# Designing a minibinder against a YdhG-like protein

The target is a YdhG-like domain-containing protein from Cellulomonas: MSIDEYVAALPADQAAVATALRSRIDAGLPDAEGRMWHGHPVWLRGDDPVAGFKAFPRWVTLLLWHGSEVTEATDALTASADGTRWSLKITAPDEVDESALDGWLTQLAR

The starting minibinder is: GKLTKKEFEEEEDKIIEREFNRFLNLAAPVLAKNKRLVAEFGGRAKELKAEADRTIDALKKEFQRRVAAGIAALAAAN

Here is the predicted structure of the unmutated complex.
């Protein structure tokens, strides 16, 4: 299954969120390869996951594996136990803050 | 009282989110160990990646089973 096929199979709201996330991650992580990885889209540098997303029944979760490298965060971000991976729950396309996302991706691209 | 449809879905979403976060936290050290081993031993990278992939897939299946059990328990209590 490709990322295209994954997104095409989503309900409309999740597909719109996924499309926006994909567009920004592709642009913000030019050195990462986007592929299906353990059942959902992930952008990796080699074997090192950097960013990705997973669709659930009523939302899409944005995943940032190097979240500790980001100096700016929103209240909605959830950190992993070790503080390095962050996640963001997005329930509708208008919840995608493209300016914040672009900023996070710029920091992760370094 | 019984949960409304919206409230039931909200509880389902909490279970799914909790279990996905649990899966991600369990997978993290597997990925970190594999990255260290590949850096140290180089030439066995394909086998080390395959082993890590099998472990991650097993953890993913456990995540799916735990979500199903949680939702079934929620439904039985409702």
């Amino acid at each position: 299954m490709s990322i295209d096929e994954y997104v095409a199979a989503l309900p409309a709201d999740q597909a719109a969120v996924a499309t926006a996330l994909r567009s920004r991650i592709d642009a913000g992580l030019p050195d990462a390869e986007g592929r299906m990885w353990h059942g959902h889209p992930v952008w990796l540098r080699g074997d090192d996951p950097v960013a990705g997303f997973k669709a659930f029944p009523r939302w899409v979760t944005l995943l940032l594996w190097h979240g500790s490298e980001v100096t700016e965060a929103t209240d909605a971000l959830t950190a992993s136990a070790d503080g390095t991976r962050w996640s963001l729950k997005i329930t509708a396309p208008d919840e995608v803050d493209e300016s914040a996302l672009d900023g996070w991706l710029t920091q992760l691209a370094r | 009282g019984k949960l409304t449809k919206k409230e039931f879905e909200e509880e389902e979403d909490k279970i799914i989110e909790r279990e996905f976060n649990r899966f991600l936290n369990l997978a993290a050290p597997v990925l970190a160990k594999n990255k260290r081993l590949v850096a140290e031993f180089g030439g066995r990278a394909k086998e080390l990646k395959a082993e890590a992939d099998r472990t991650i897939d097993a953890l993913k299946k456990e995540f799916q089973r735990r979500v199903a059990a949680g939702i079934a328990a929620l439904a039985a209590a409702n």

All structures and changes in binding described here are computed predictions, not laboratory measurements.

## The first helix at target R58 and R85

When E9S is introduced into the starting design, predicted binding is greatly weakened. Binder E9, early in the first helix, lies against R58 in a target loop, placing an acidic side chain beside a basic one. Serine is shorter and neutral, so lost reach and lost attraction are both plausible causes. The mutant cannot be placed reliably on the target, however, so its contacts cannot confirm either. E9 stays.

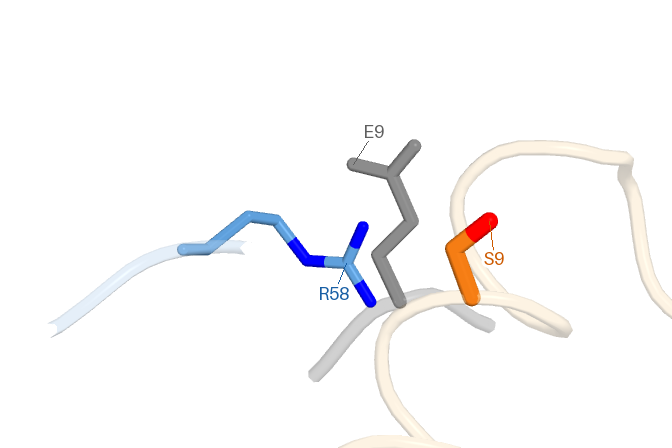
The E9S site is shown with target R58, with the old side chain in gray, the new one in orange and the target residue in blue. The close-ups each come from a single predicted structure, whose polar contacts are dashed; the text counts only contacts that most of the models share.

Against the starting design, L24F is predicted to leave binding about the same. Binder L24, farther along the first helix, touches R85 on a target strand. The larger phenylalanine also reaches target L63 and S80, and its backbone forms a hydrogen bond to R85, while binder N25 loses its own hydrogen bond to that arginine. The gains and the loss may cancel, and the mutation is not kept.

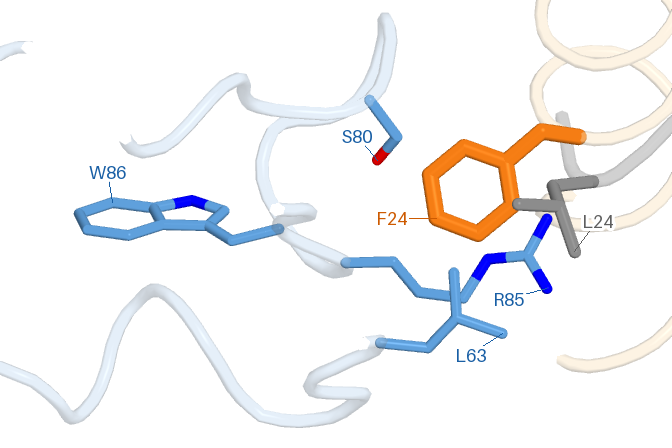
The L24F site is shown with target L63, S80, R85 and W86.

## Around target H38 and the F56 to W59 segment

I56Q is roughly neutral for predicted binding. Binder I56, in the second helix, rests against H38 in a target loop, and glutamine does the same. Elsewhere, binder L31 gains contact with target P49, and binder N25 loses its hydrogen bond to target R85. The histidine seems to accept either a hydrocarbon or an amide as its neighbor here. The starting design remains the best design so far.

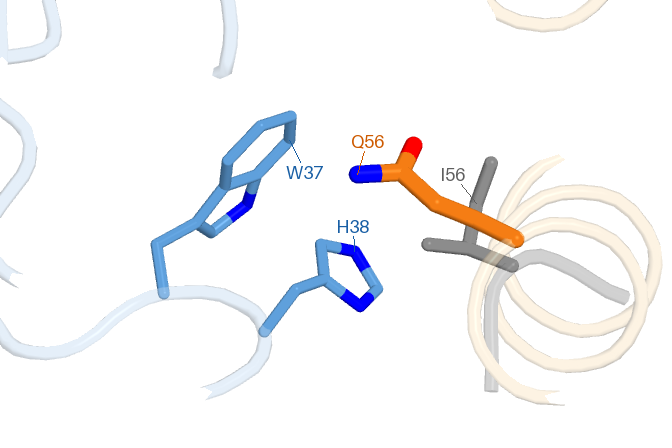
The I56Q site is shown with target W37 and H38.

Introduced into the starting design, I16L produces a gain in predicted binding. At this first-helix position, both side chains lie against target F56, P57 and W59, a largely nonpolar surface that suits either isomer. The new contact appears one turn away, where binder F20 now meets target H40. Leucine branches farther from the backbone and generally favors helices more than isoleucine does, which may help this stretch settle against the target. I16L is carried forward.

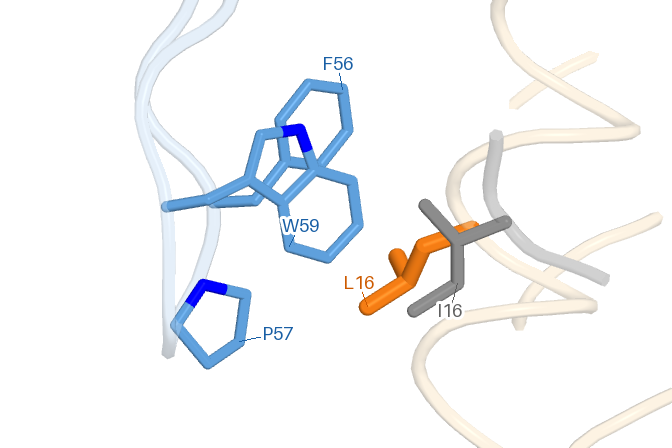
The I16L site is shown with target F56, P57 and W59.

Modelled engagement of the target wanes sharply in the F20Q mutant. In the best design so far, binder F20 projects from the first helix among target H40, K54, F56 and L63. Its broad, nonpolar face suits their rings and hydrocarbon segments, which a flexible, polar glutamine probably covers less well. No dependable bound arrangement emerges for the mutant, and F20 stays.

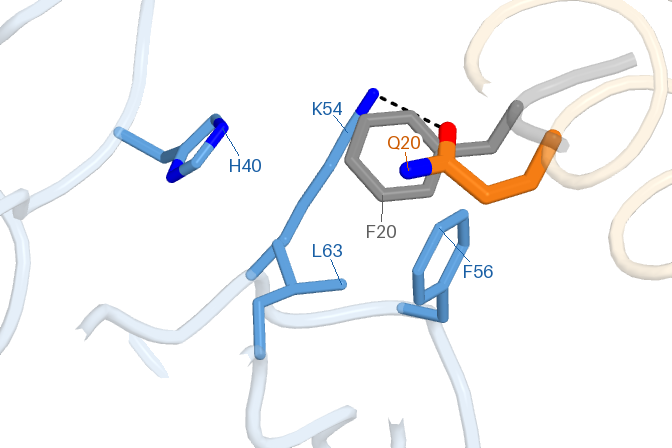
The F20Q site is shown with target H40, K54, F56 and L63.

The next mutation modelled is E12D, and it appears to impair binding severely. Binder E12, in the first helix, forms a salt bridge with target R58. Aspartate keeps the charge but is one methylene shorter and less favorable in a helix. Either difference could matter, but the mutant's position on the target is too uncertain to tell. Conserving charge does not guarantee a harmless substitution, and E12 is retained.

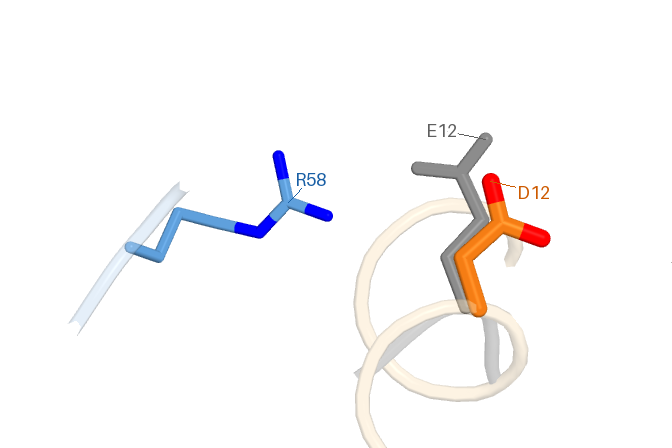
The E12D site is shown with target R58.

When K60Y is introduced into the best design so far, predicted binding is greatly improved. Binder K60, in the second helix, lies against target H38. Tyrosine keeps that contact, extends to target G39 and forms a hydrogen bond with target K54. Meanwhile, binder L31 picks up target P49, and binder L16 loses touch with target W59. A ring tipped with a hydroxyl plausibly suits a loop with a polar neighbor, and removing a positive charge near target K54 may also help. K60Y joins I16L.

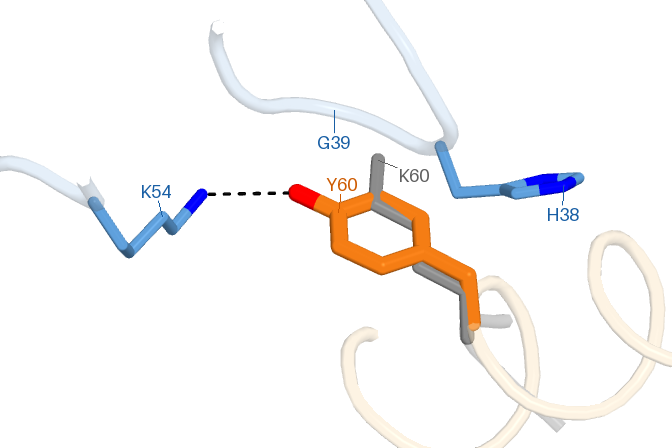
The K60Y site is shown with target H38, G39 and K54.

Against this I16L/K60Y design, the reversion L16I is predicted to give a poorer binder. Binder L16 touches target F56 and P57, while isoleucine touches both and also recovers target W59. The contacts therefore do not explain the loss, although it fits the idea that leucine's shape or helix preference matters. Touching more of the target is not necessarily an advantage, and L16 stays.

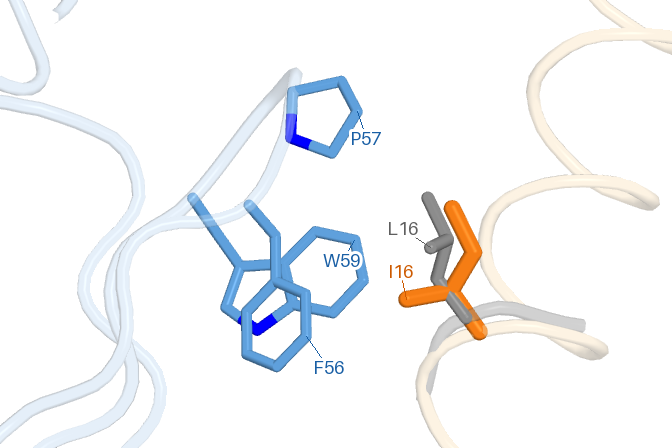
The L16I site is shown with target F56, P57 and W59.

L16R is a loss for predicted binding. Like leucine, arginine lies against target F56 and P57, but it also brings a positive charge close to target R58. Repulsion between the two is a likely cost, as is placing a charged group over a nonpolar patch. Leucine is kept again.

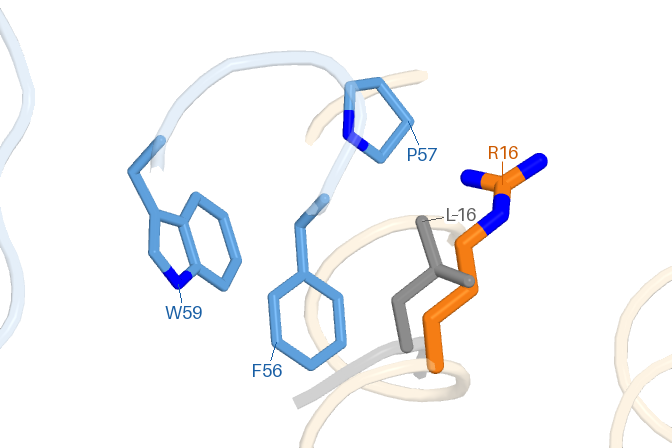
The L16R site is shown with target F56, P57 and W59.

Introduced into the best design so far, F20T produces a large loss in predicted binding. Threonine still touches target K54 and F56 but no longer reaches H40 or L63. Contacts also shift along the first helix. Binder D13 trades its packing against target R58 for P57, while binder E17 meets target F56 and binder F23 meets target W37. Binder E12 loses its salt bridge to target R58, and binder L16 leaves target P57. Together with F20Q, this suggests that position 20 needs a large nonpolar side chain to span its site. F20 stays.

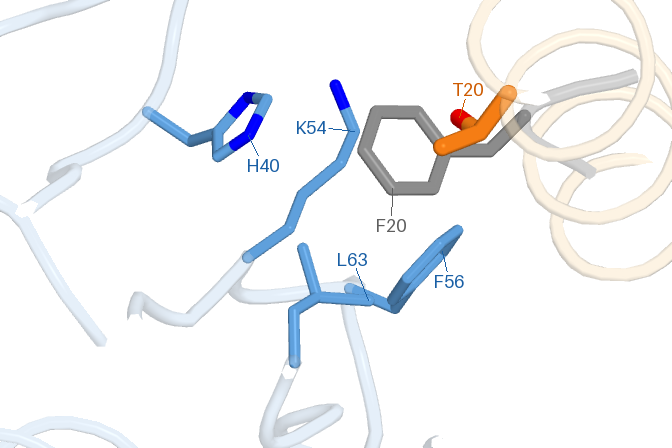
The F20T site is shown with target H40, K54, F56 and L63.

## The second helix near target D47 and H38

Modelled engagement of the target intensifies in the A52K mutant. Binder A52, in the second helix, has no lasting contact with the target, whereas the longer, positive lysine forms a salt bridge with D47 in a target loop. The first helix adjusts too: binder E17 meets target F56, and binder F23 meets target H38. At target R58, binder E9 exchanges packing for a backbone hydrogen bond, binder D13 loses its packing, and binder E12 loses its salt bridge. The new charge pair is the simplest explanation for the gain, though these distant shifts may contribute. The best design so far becomes I16L/A52K/K60Y.

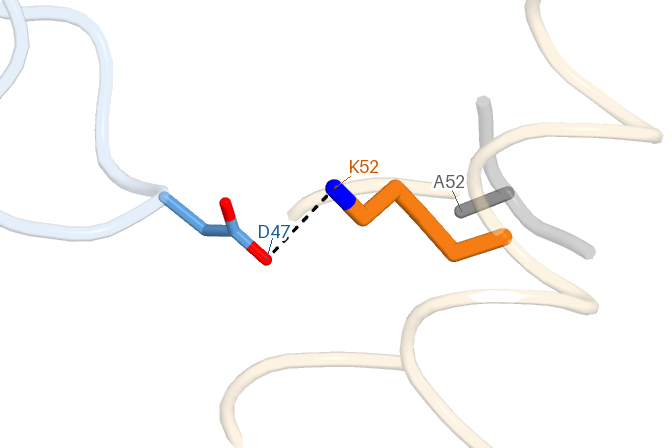
The A52K site is shown with target D47.

D53A is modelled next, and it appears to impair binding greatly. Binder D53 touches target H38 in the starting design, but in the present background neither aspartate nor alanine makes a persistent target contact. The contacts thus offer no explanation. The aspartate might support the binder's own structure or charge balance, but that is conjecture. D53 is retained.

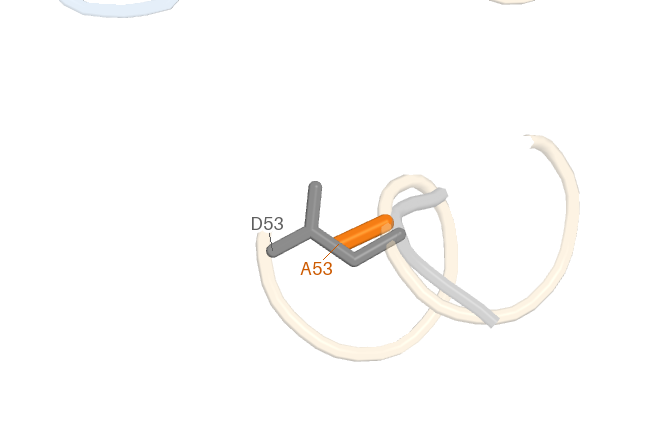
The D53A site is shown, with no target residue near enough to be drawn.

When the reversion Y60K is introduced into the best design so far, predicted binding is weakened. Here binder Y60 lies against target H38, and lysine instead forms a hydrogen bond to that residue's backbone. Binder E17 loses target F56, and binder F23 loses target H38. Binder E9, E12 and D13 return to their earlier contacts with target R58, including the E12 salt bridge. Tyrosine is favored even though it lacks its hydrogen bond to target K54 in this background, which suggests that the ring itself is useful. Y60 stays.

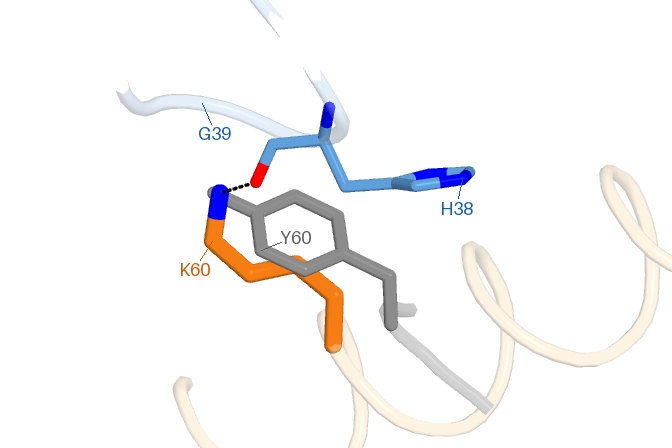
The Y60K site is shown with target H38 and G39.

## The first helix on the target's strands

Against the best design so far, L24R is predicted to give a far poorer binder. Binder L24 now rests against target L63 and R85. Arginine would put a charge beside the nonpolar L63 and a like charge beside R85, although the mutant yields no trustworthy complex in which to check this. Since phenylalanine is tolerated in the starting design, charge seems a likelier problem than size. L24 is kept.

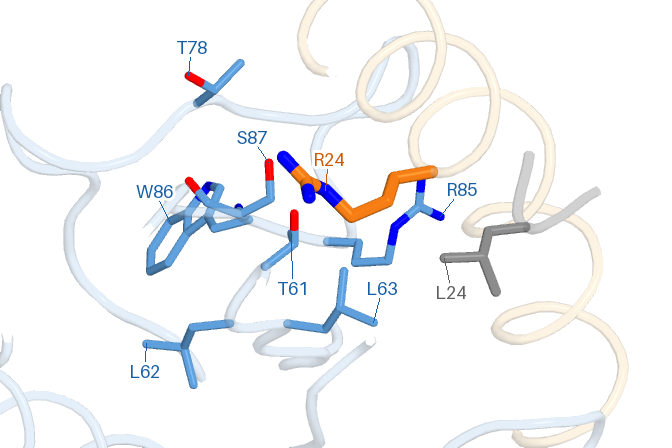
The L24R mutant is laid onto the earlier design's pose and shown with target residues including L63, R85 and W86.

L16I, now tried with K52 present, is a loss for predicted binding. Binder L16 touches target F56, and isoleucine adds target P57. Binder E9 gains packing against target R58, but binder E17 loses target F56 and binder I56 loses target W37. Those losses may contribute, yet they do not appear in the earlier comparisons of these isomers. Helix preference or a subtle difference in fit better accounts for leucine's consistent advantage, and L16 stays.

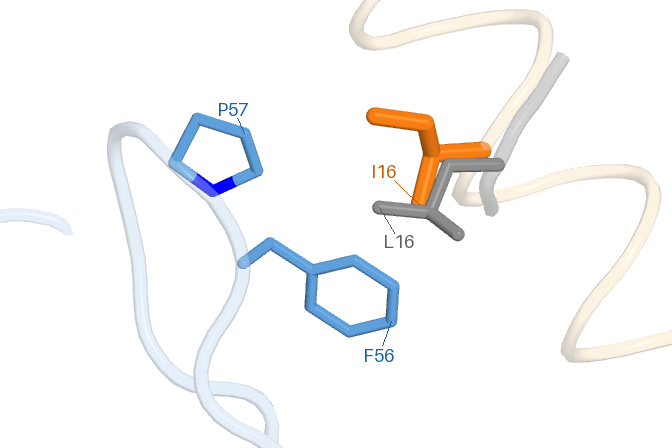
The L16I site is shown with target F56 and P57.

## Along the second helix and beside target H38

Introduced into the best design so far, I71L produces essentially no net change in predicted binding. Binder position 71 lies late in the second helix, where neither isomer holds a contact with the target. The same exchange that matters at position 16 thus seems to count for little away from the interface. It is not adopted.

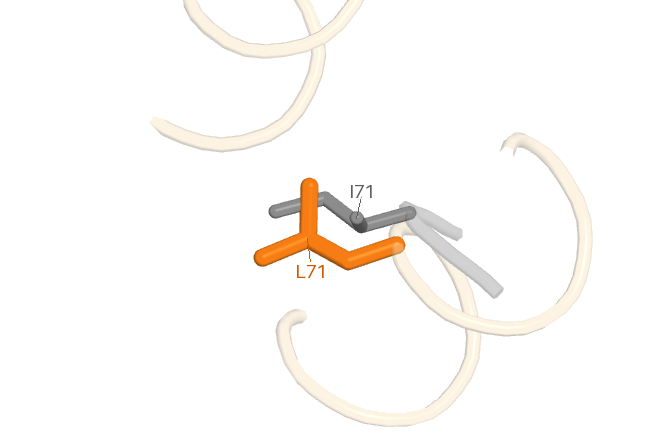
The I71L site is shown, with no target residue near enough to be drawn.

Modelled engagement of the target persists almost unchanged in the A58S mutant. Neither alanine nor serine at this second-helix position touches the target consistently, so the added hydroxyl presumably finds no partner there. The binder keeps A58.

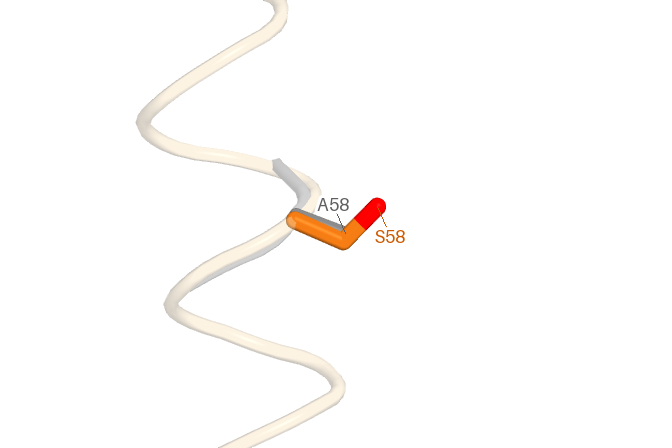
The A58S site is shown, with no target residue near enough to be drawn.

The mutation modelled here is F23L, and it appears to impair binding severely. Binder F23 reaches from the first helix to target H38, whereas leucine makes no sustained target contact. Binder F20 also loses target H40, and binder E17 loses target F56. At target R58, binder E9 swaps its backbone hydrogen bond for packing, D13 regains packing and E12 regains its salt bridge, evidently without compensating. The aromatic ring may both cover the histidine and help seat the helix. F23 stays.

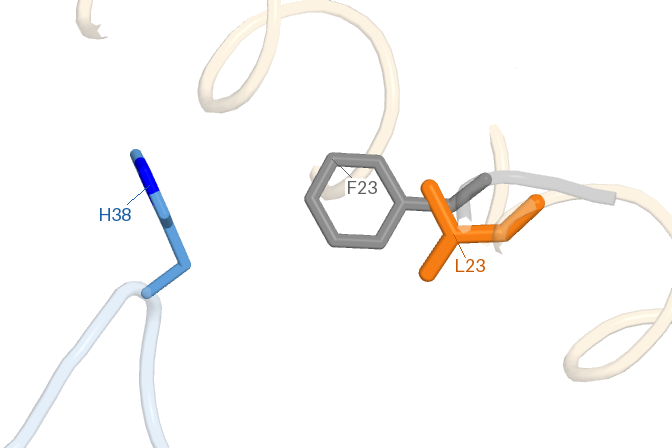
The F23L site is shown with target H38.

## The whole interface

The best design overall is I16L/A52K/K60Y. It is predicted to bind far better than the starting design, and its interface is modelled with confidence.

Its sequence is: GKLTKKEFEEEEDKILEREFNRFLNLAAPVLAKNKRLVAEFGGRAKELKAEKDRTIDALYKEFQRRVAAGIAALAAAN

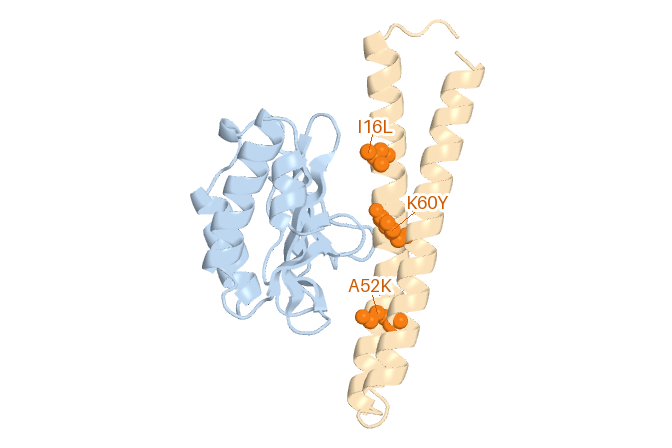
The final complex is shown with the target in pale blue, the binder in pale orange and the side chains changed by I16L/A52K/K60Y as orange spheres.

For this target, the predictions favor a first helix with a nonpolar face: leucine at 16 against target F56, phenylalanine at 20 among target H40, K54 and F56, and leucine or perhaps phenylalanine at 24 against target L63 and R85. Around target H38 they favor aromatic rings, supplied by binder F23 and Y60. Binder position 56 seems less demanding, since it accepts glutamine in the starting design.

Around this center, the predictions favor complementary charges. Binder E9 and D13 pair with target R58, and binder E17 with target K89, while binder K35 and K52 pair with target D48 and D47, respectively. They also favor keeping binder E12 and D53, although neither holds a steady target contact in the final model.

The changes to avoid, by these predictions, are arginine at binder positions 16 and 24, near the target's own arginines; isoleucine at 16; smaller, nonaromatic replacements at 20 and 23; lysine at 60; and shortening the acidic side chains at 9 and 12 or removing the one at 53.